Scientist: A tryptophan sits on a strand at this site on the target, a DUF2693 domain-containing protein from Bacteroidaceae.

Target: MKKQTLGHQPNHVTKEERVENLWKKLIRQETDLSDETIAWMTRRILQLTDYMAYGCALIAYRKQNGEFYMARGTLVYYEAHFHRKYDIEHIRNHVVYWDIEQQGWRTFQIENFLEWKPVVN

Starting nanobody: QVQLVESGGRLVQTGGSLRLSCAASGDTSSILEMGWFRQAPGKEREFVAAIFWDSGTTYYADSVAGRFTISRDNAKNTVALQMNSLKPEDTAIYYCAADAITGDDILPIYWGQGTQVTVSS

The two are predicted to dock like this:
């Protein structure tokens, strides 16, 4: 475990912590995964959304129909298209991304997430 | 799979008020957010206001902030736009819009037919 963030106040929960707690609960409801795996998934997805604000990621997940899907995705165009910043707290149990190859917005359900990595140029 | 029908557009005097309504039907359980856009003659369609379906969080264009209020009745699949302190610059066709997640994880935007608002000086 990385060291605690200095300055964290008792009784104050960051937006990231609120989302993390919600997502762990939602994934636990939909899967039989261990608490350790659920915590890892939640952190990886949070890192993904942070990265996609400025870059492109290769994302792997299962679609609603169970099929494996892999896409190069980004959120760089989100504010221009939706006229507001991407607010992860108000997107329920989905992540929205722009699919570069398909040239369209897609979502994935957080419990179906597998992994991501940066697209490096 | 989502149909949107606007109503309430009419002629109104400067300084007046008007309430627009939009009824959503079809697969409304998949709606992520709804909102309003407008298009004046000879201009591009512009964002007016949006509301997230689940959280109720609202967003407004700077040009209407403080004068317009978007609201949703979560039990009725209806959004409304209360427009106060109307100006001739608010004259436009007002379009209801919704983003909804499809079963194949695409996030299309659905549009209504529009309702005309005319603000006389």
């Amino acid at each position: 475990m990385k060291k605690q963030t200095l300055g964290h106040q008792p009784n104050h929960v960051t937006k990231e912590e609120r989302v993390e707690n919600l997502w762990k609960k939602l994934i636990r409801q939909e899967t039989d995964l261990s608490d350790e795996t659920i915590a890892w998934m939640t952190r990886r997805i949070l890192q993904l959304t942070d990265y996609m604000a400025y870059g492109c990621a290769l994302i792997a997940y299962r679609k609603q129909n169970g099929e494996f899907y892999m896409a190069r995705g980004t959120l760089v165009y989100y504010e221009a298209h939706f006229h507001r910043k991407y607010d992860i707290e108000h997107i329920r149990n989905h992540v929205v991304y722009w699919d570069i190859e398909q040239q369209g917005w897609r979502t994935f359900q957080i419990e179906n997430f597998l992994e991501w990595k940066p697209v490096v140029n | 799979q989502v149909q949107l029908v606007e109503s309430g557009g009419r002629l109104v005097q400067t300084g007046g008020s008007l309430r627009l309504s939009c009824a959503a039907s079809g697969d409304t359980s998949s709606i992520l957010e709804m909102g309003w856009f407008r298009q004046a003659p000879g201009k591009e369609r512009e964002f007016v206001a949006a509301i997230f379906w689940d959280s109720g969080t609202t967003y407004y264009a700077d040009s209407v902030a403080g004068r317009f209020t978007i609201s949703r009745d979560n039990a009725k699949n209806t959004v409304a736009l209360q427009m106060n302190s109307l100006k001739p610059e608010d004259t436009a066709i007002y379009y209801c819009a919704a983003d909804a997640i499809t079963g194949d994880d695409i996030l299309p935007i659905y549009w209504g037919q529009g309702t005309q608002v005319t603000v006389s000086s």

What surrounds it?

Colleague: The target's Trp105 has Val96 and Arg106 for company on the strands, with His90 and Ile91 on a helix and Gln64 and Arg84 in loops. Numbering runs sequentially along each chain, without antibody conventions. All structures and effects here are computed, and none has been tested experimentally.

Scientist: The nanobody's Asp104, in CDR3, makes a backbone hydrogen bond to target Arg106. Could D104G weaken the interaction?

Colleague: Yes, it likely weakens it greatly, leaving no reliable pose. Glycine keeps the backbone atoms, so the missing side chain or added flexibility may be responsible.

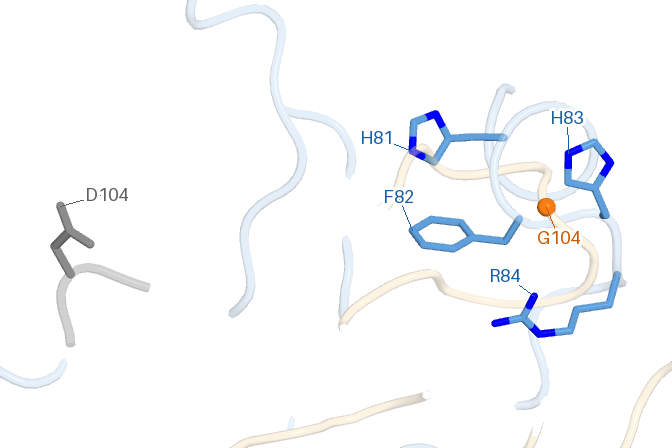
D104G near target His81, Phe82, His83 and Arg84, with the old side chain gray, the new orange and the target blue. Here and below, any dashes link polar atoms that lie close in one sampled model; the text counts only contacts that most of the models share.

Scientist: Glu33 in CDR1 forms a salt bridge with target Arg84. Is E33V bad news for binding?

Colleague: Very bad news, by prediction. The mutant has no convincing placement, presumably because valine cannot pair with that positive charge.

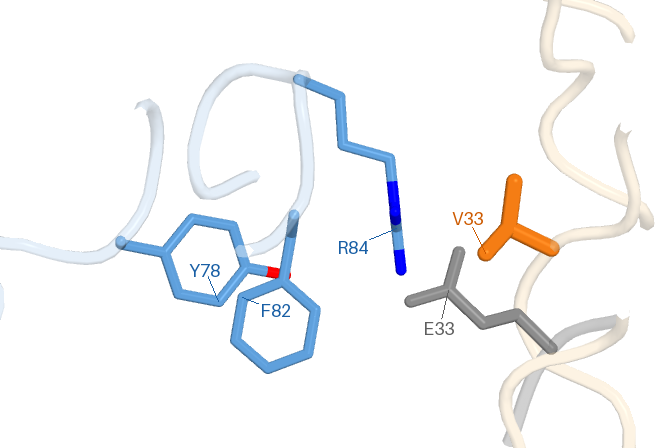
E33V with target Tyr78, Phe82 and Arg84.

Scientist: Tyr59 in CDR2 lies against target Arg84. Can I order Y59L without losing binding?

Colleague: No, predicted binding drops, and the pose becomes uncertain. A flat ring probably suits arginine's face better than leucine does.

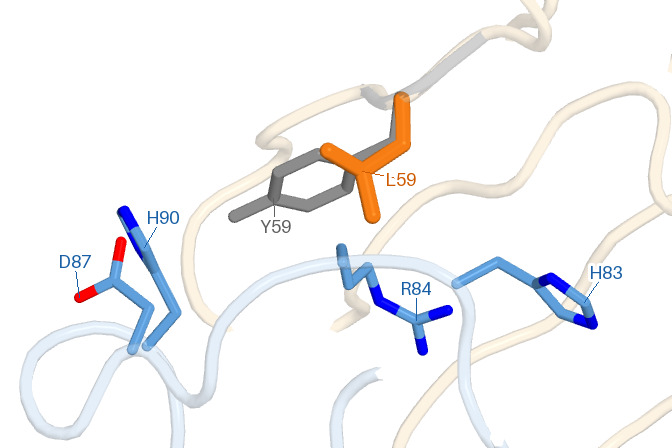
Y59L with target His83, Arg84, Asp87 and His90.

Scientist: Ile101 in CDR3 rests on target His94 and Thr107. Could I101Y weaken things?

Colleague: Yes, probably severely. No trustworthy complex emerges; tyrosine may be too bulky there.

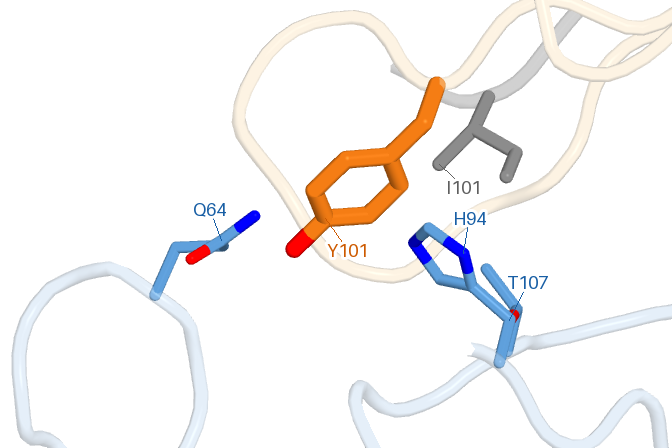
I101Y with target Gln64, His94 and Thr107.

Scientist: Gly103 in CDR3 just grazes target Gln64. Is G103A bad news?

Colleague: No, the prediction is good news, and this mutant becomes the parent. Alanine also only grazes that glutamine, so contacts don't explain the gain. It may stiffen the loop.

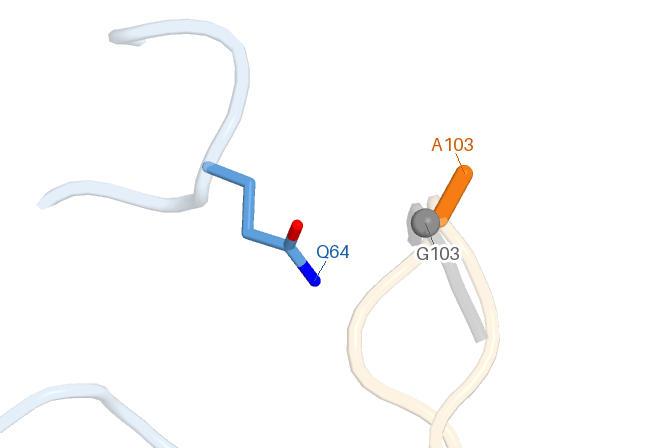
G103A with target Gln64.

Scientist: Phe52 in CDR2 presses against target His90 and Ile91. Can I safely order F52M?

Colleague: No, binding likely falls sharply, with no dependable pose. Flexible methionine may be a poor substitute for a rigid ring on that helix.

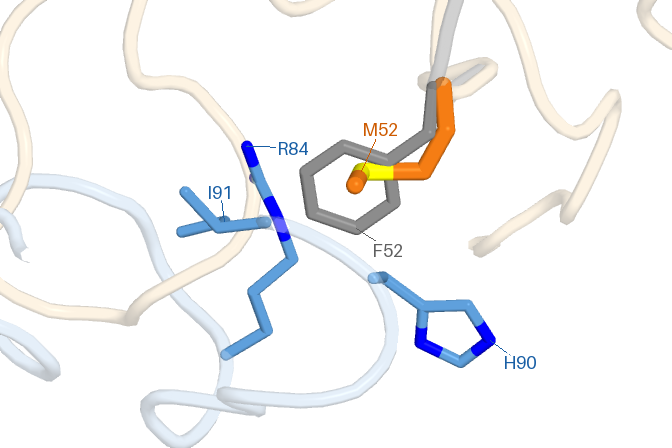
F52M with target Arg84, His90 and Ile91.

Scientist: Ile106 in CDR3 only brushes target Trp105 and Arg106. Could I106R weaken the interaction?

Colleague: Unlikely; it should strengthen it, and it joins G103A in the parent. The new arginine lies against target Arg106 despite their like charges, and the nanobody's Asp104 gains a salt bridge to that target residue. Together these may outweigh the repulsion.

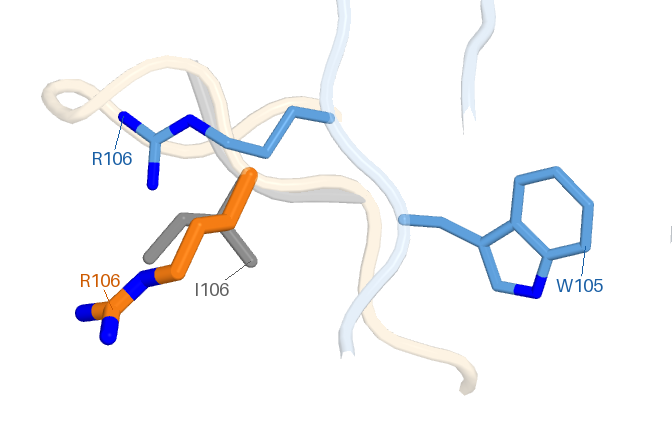
I106R with target Trp105 and Arg106.

Scientist: Thr57 in CDR2 leans on target His90 and hydrogen-bonds to it. Is T57S bad news?

Colleague: Neither good nor bad in the model, so the parent stays. Serine hardly reaches the histidine, and the nanobody's Asp104 loses its bridge to target Arg106. Neither contact seems decisive alone.

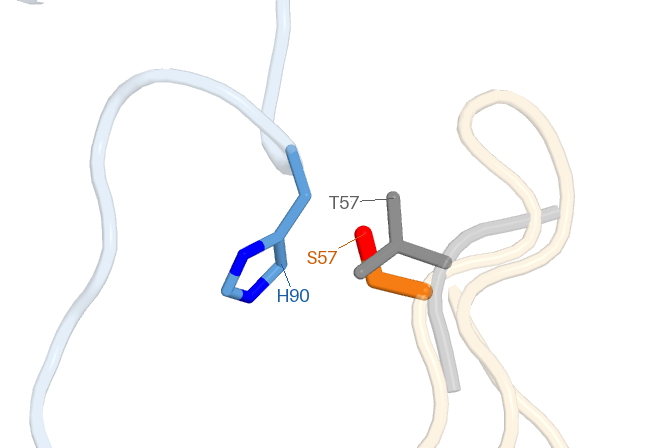
T57S with target His90.

Scientist: The parent's Asp104 now forms salt bridges with target Lys63 and Arg106, besides its backbone bond. Can I order D104I without worry?

Colleague: No, expect a steep loss and no settled pose. Along with the glycine mutant, this suggests that a small acidic side chain suits this positive patch.

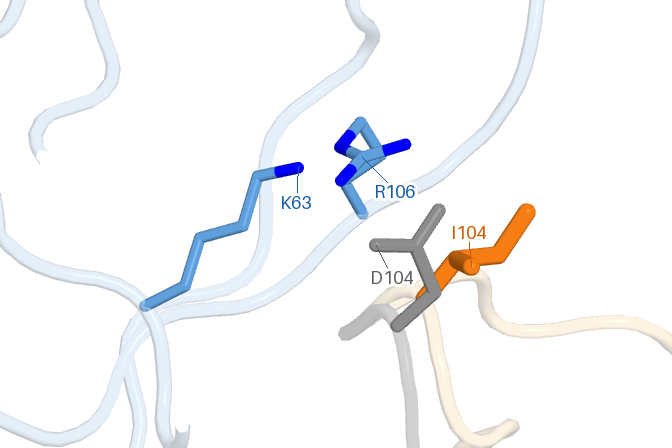
D104I with target Lys63 and Arg106.

Scientist: Asp105 in CDR3 nestles against target Lys63 and Gln64, hydrogen-bonds to that glutamine's side chain and backbone, and pairs backbones with target Thr107. Could D105K weaken binding?

Colleague: Yes, likely by a lot; the model cannot place it confidently. Lysine probably disrupts those hydrogen bonds and brings positive charge beside target Lys63.

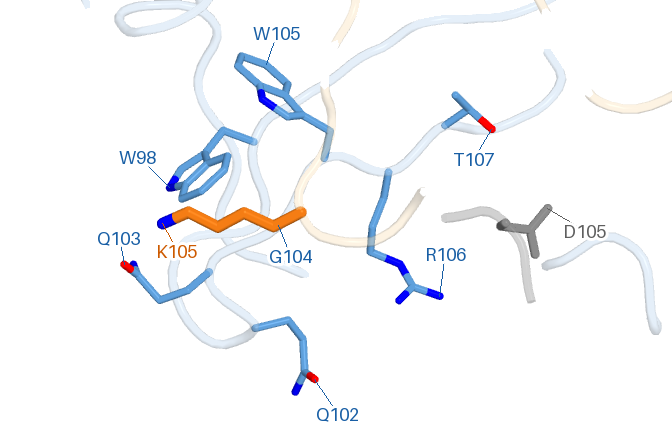
D105K with target Trp98, Gln102, Gln103, Gly104, Trp105, Arg106 and Thr107.

Scientist: Leu107 in CDR3 sits on target Val96, Trp105 and Thr107, pairing backbones with the tryptophan. Is L107G bad news?

Colleague: Yes, the prediction is much worse, without a credible pose. Glycine presumably leaves that largely nonpolar patch uncovered.

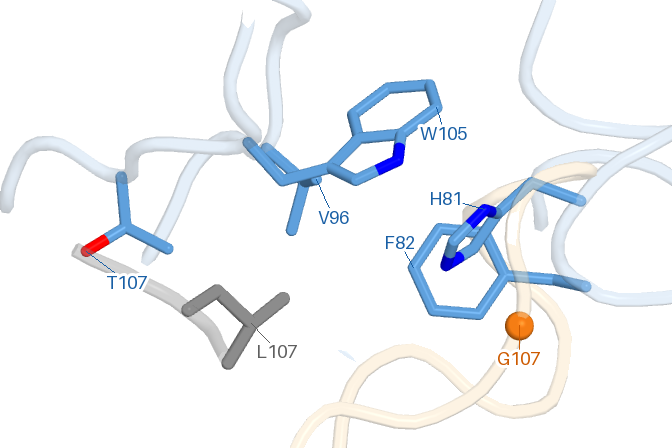
L107G with target His81, Phe82, Val96, Trp105 and Thr107.

Scientist: Can I order L107I, at that same leucine, and keep binding?

Colleague: No, it likely drops heavily. Isoleucine keeps those contacts and adds target Arg106, while the nanobody's Phe52 and Asp105 gain packing on target Arg84 and Thr107, respectively. But its Asp104 loses both salt bridges, and its Asp105 leaves target Lys63. Branching next to the backbone may shift the loop.

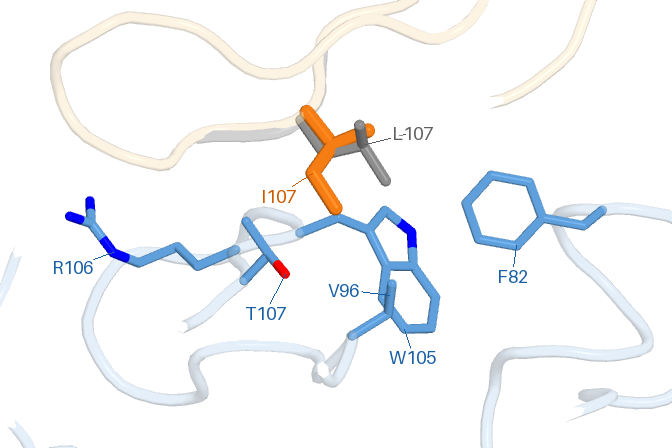
L107I with target Phe82, Val96, Trp105, Arg106 and Thr107.

Scientist: Back to the nanobody's Phe52, on target His90 and Ile91. Could F52Q weaken the interaction?

Colleague: Yes, it should weaken it greatly. Glutamine touches only the histidine. The nanobody's Thr57 and Thr102 lose hydrogen bonds to target His90 and Gln64, and its Asp104 loses target Lys63. As with methionine, the missing ring is the likely cause.

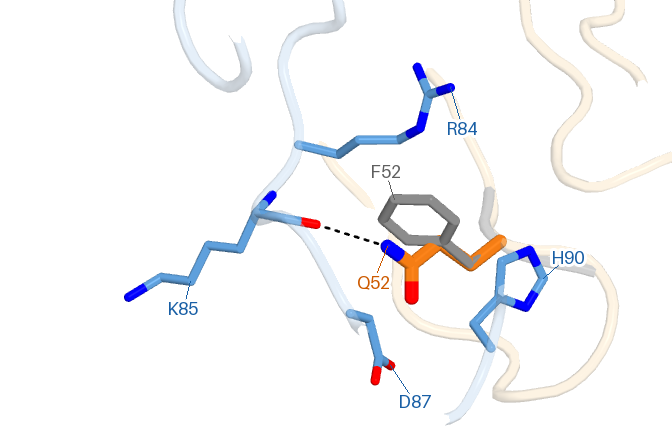
F52Q with target Arg84, Lys85, Asp87 and His90.

Scientist: Is L107K bad news, replacing the leucine on target Val96, Trp105 and Thr107?

Colleague: Yes, a large predicted loss, with no clear docking. Charge probably suits that patch poorly, and with glycine and isoleucine also losing, both leucine's shape and its greasiness seem to matter.

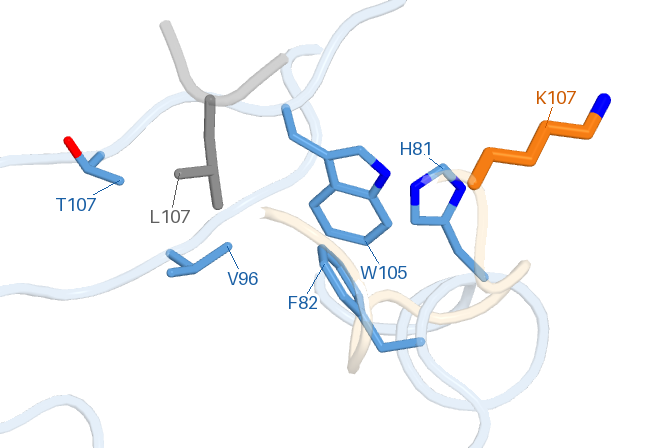
L107K with target His81, Phe82, Val96, Trp105 and Thr107.

Scientist: Leu32 in CDR1 touches target Ile91. Can I order L32F without losing binding?

Colleague: Yes, binding should improve, and this becomes the parent. The ring keeps target Ile91 and reaches His94 and Val96, probably filling spare room. The nanobody's Ser55 gains a hydrogen bond to target His90's backbone and its Tyr59 meets target Asp87, though its Thr57 loses the bond to that histidine.

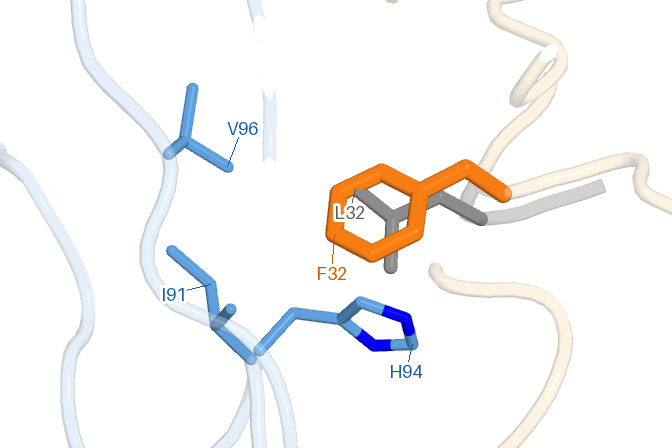
L32F with target Ile91, His94 and Val96.

Scientist: With Phe32 spanning target Ile91, His94 and Val96, could F32T weaken things?

Colleague: Yes, likely drastically, and no firm pose remains. Threonine seems too small and polar to cover that surface.

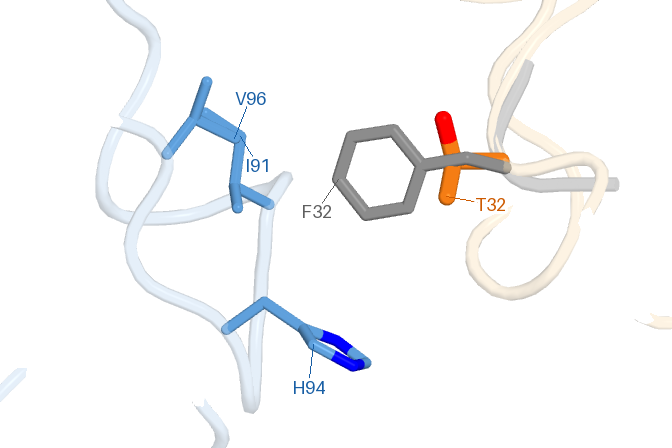
F32T with target Ile91, His94 and Val96.

Scientist: Is F32W, at that same phenylalanine, bad news?

Colleague: Yes, predicted binding is weaker. Tryptophan keeps target Ile91 and Val96 but loses His94, and the nanobody's Ser55 loses its bond to target His90's backbone. The larger ring may fit less snugly.

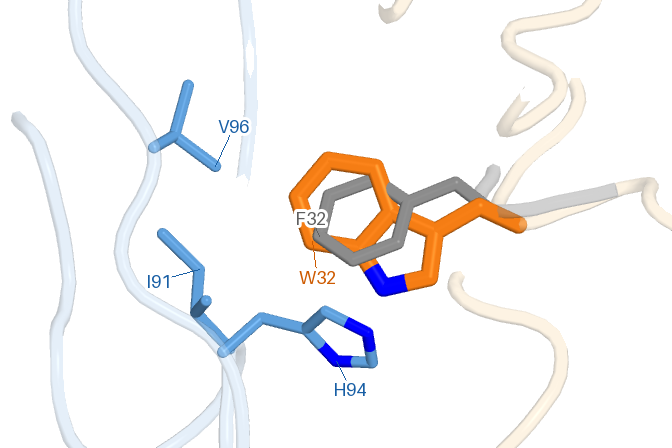
F32W with target Ile91, His94 and Val96.

Scientist: Which design comes out best?

Colleague: L32F/G103A/I106R, with a confidently modelled interface and much better predicted binding than the start.

Final nanobody: QVQLVESGGRLVQTGGSLRLSCAASGDTSSIFEMGWFRQAPGKEREFVAAIFWDSGTTYYADSVAGRFTISRDNAKNTVALQMNSLKPEDTAIYYCAADAITADDRLPIYWGQGTQVTVSS

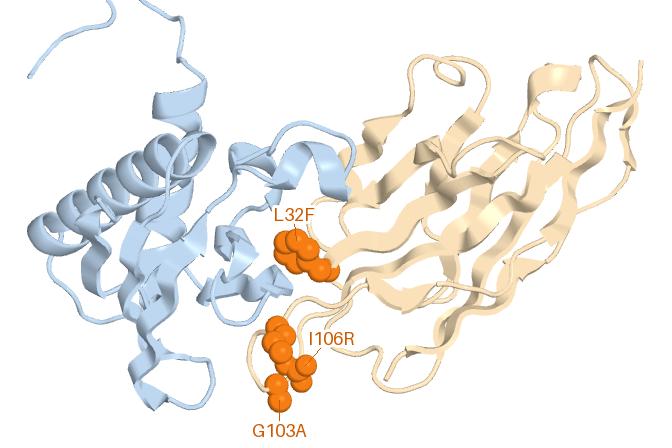
The final complex, with the target pale blue, the nanobody pale orange and the changed side chains as orange spheres.

Scientist: So what does this target want from a binder?

Colleague: The predictions favor well-fitted nonpolar side chains: Phe32 over target Ile91, His94 and Val96, Phe52 on target His90 and Ile91, Ile101 on target His94 and Thr107, and Leu107 on target Val96 and Trp105. They also favor acids facing its positive and polar groups: Glu33 at target Arg84, with the binder's Tyr59 ring alongside, Asp104 at target Lys63 and Arg106, and Asp105 at target Gln64.

In the binder, alanine at 103 and arginine at 106 are predicted to help, and serine is tolerated at 57. The predictions argue against removing those acids, giving up the rings at 52 and 59, putting larger rings at 32 or 101, shrinking 32, or replacing Leu107, even with its isomer.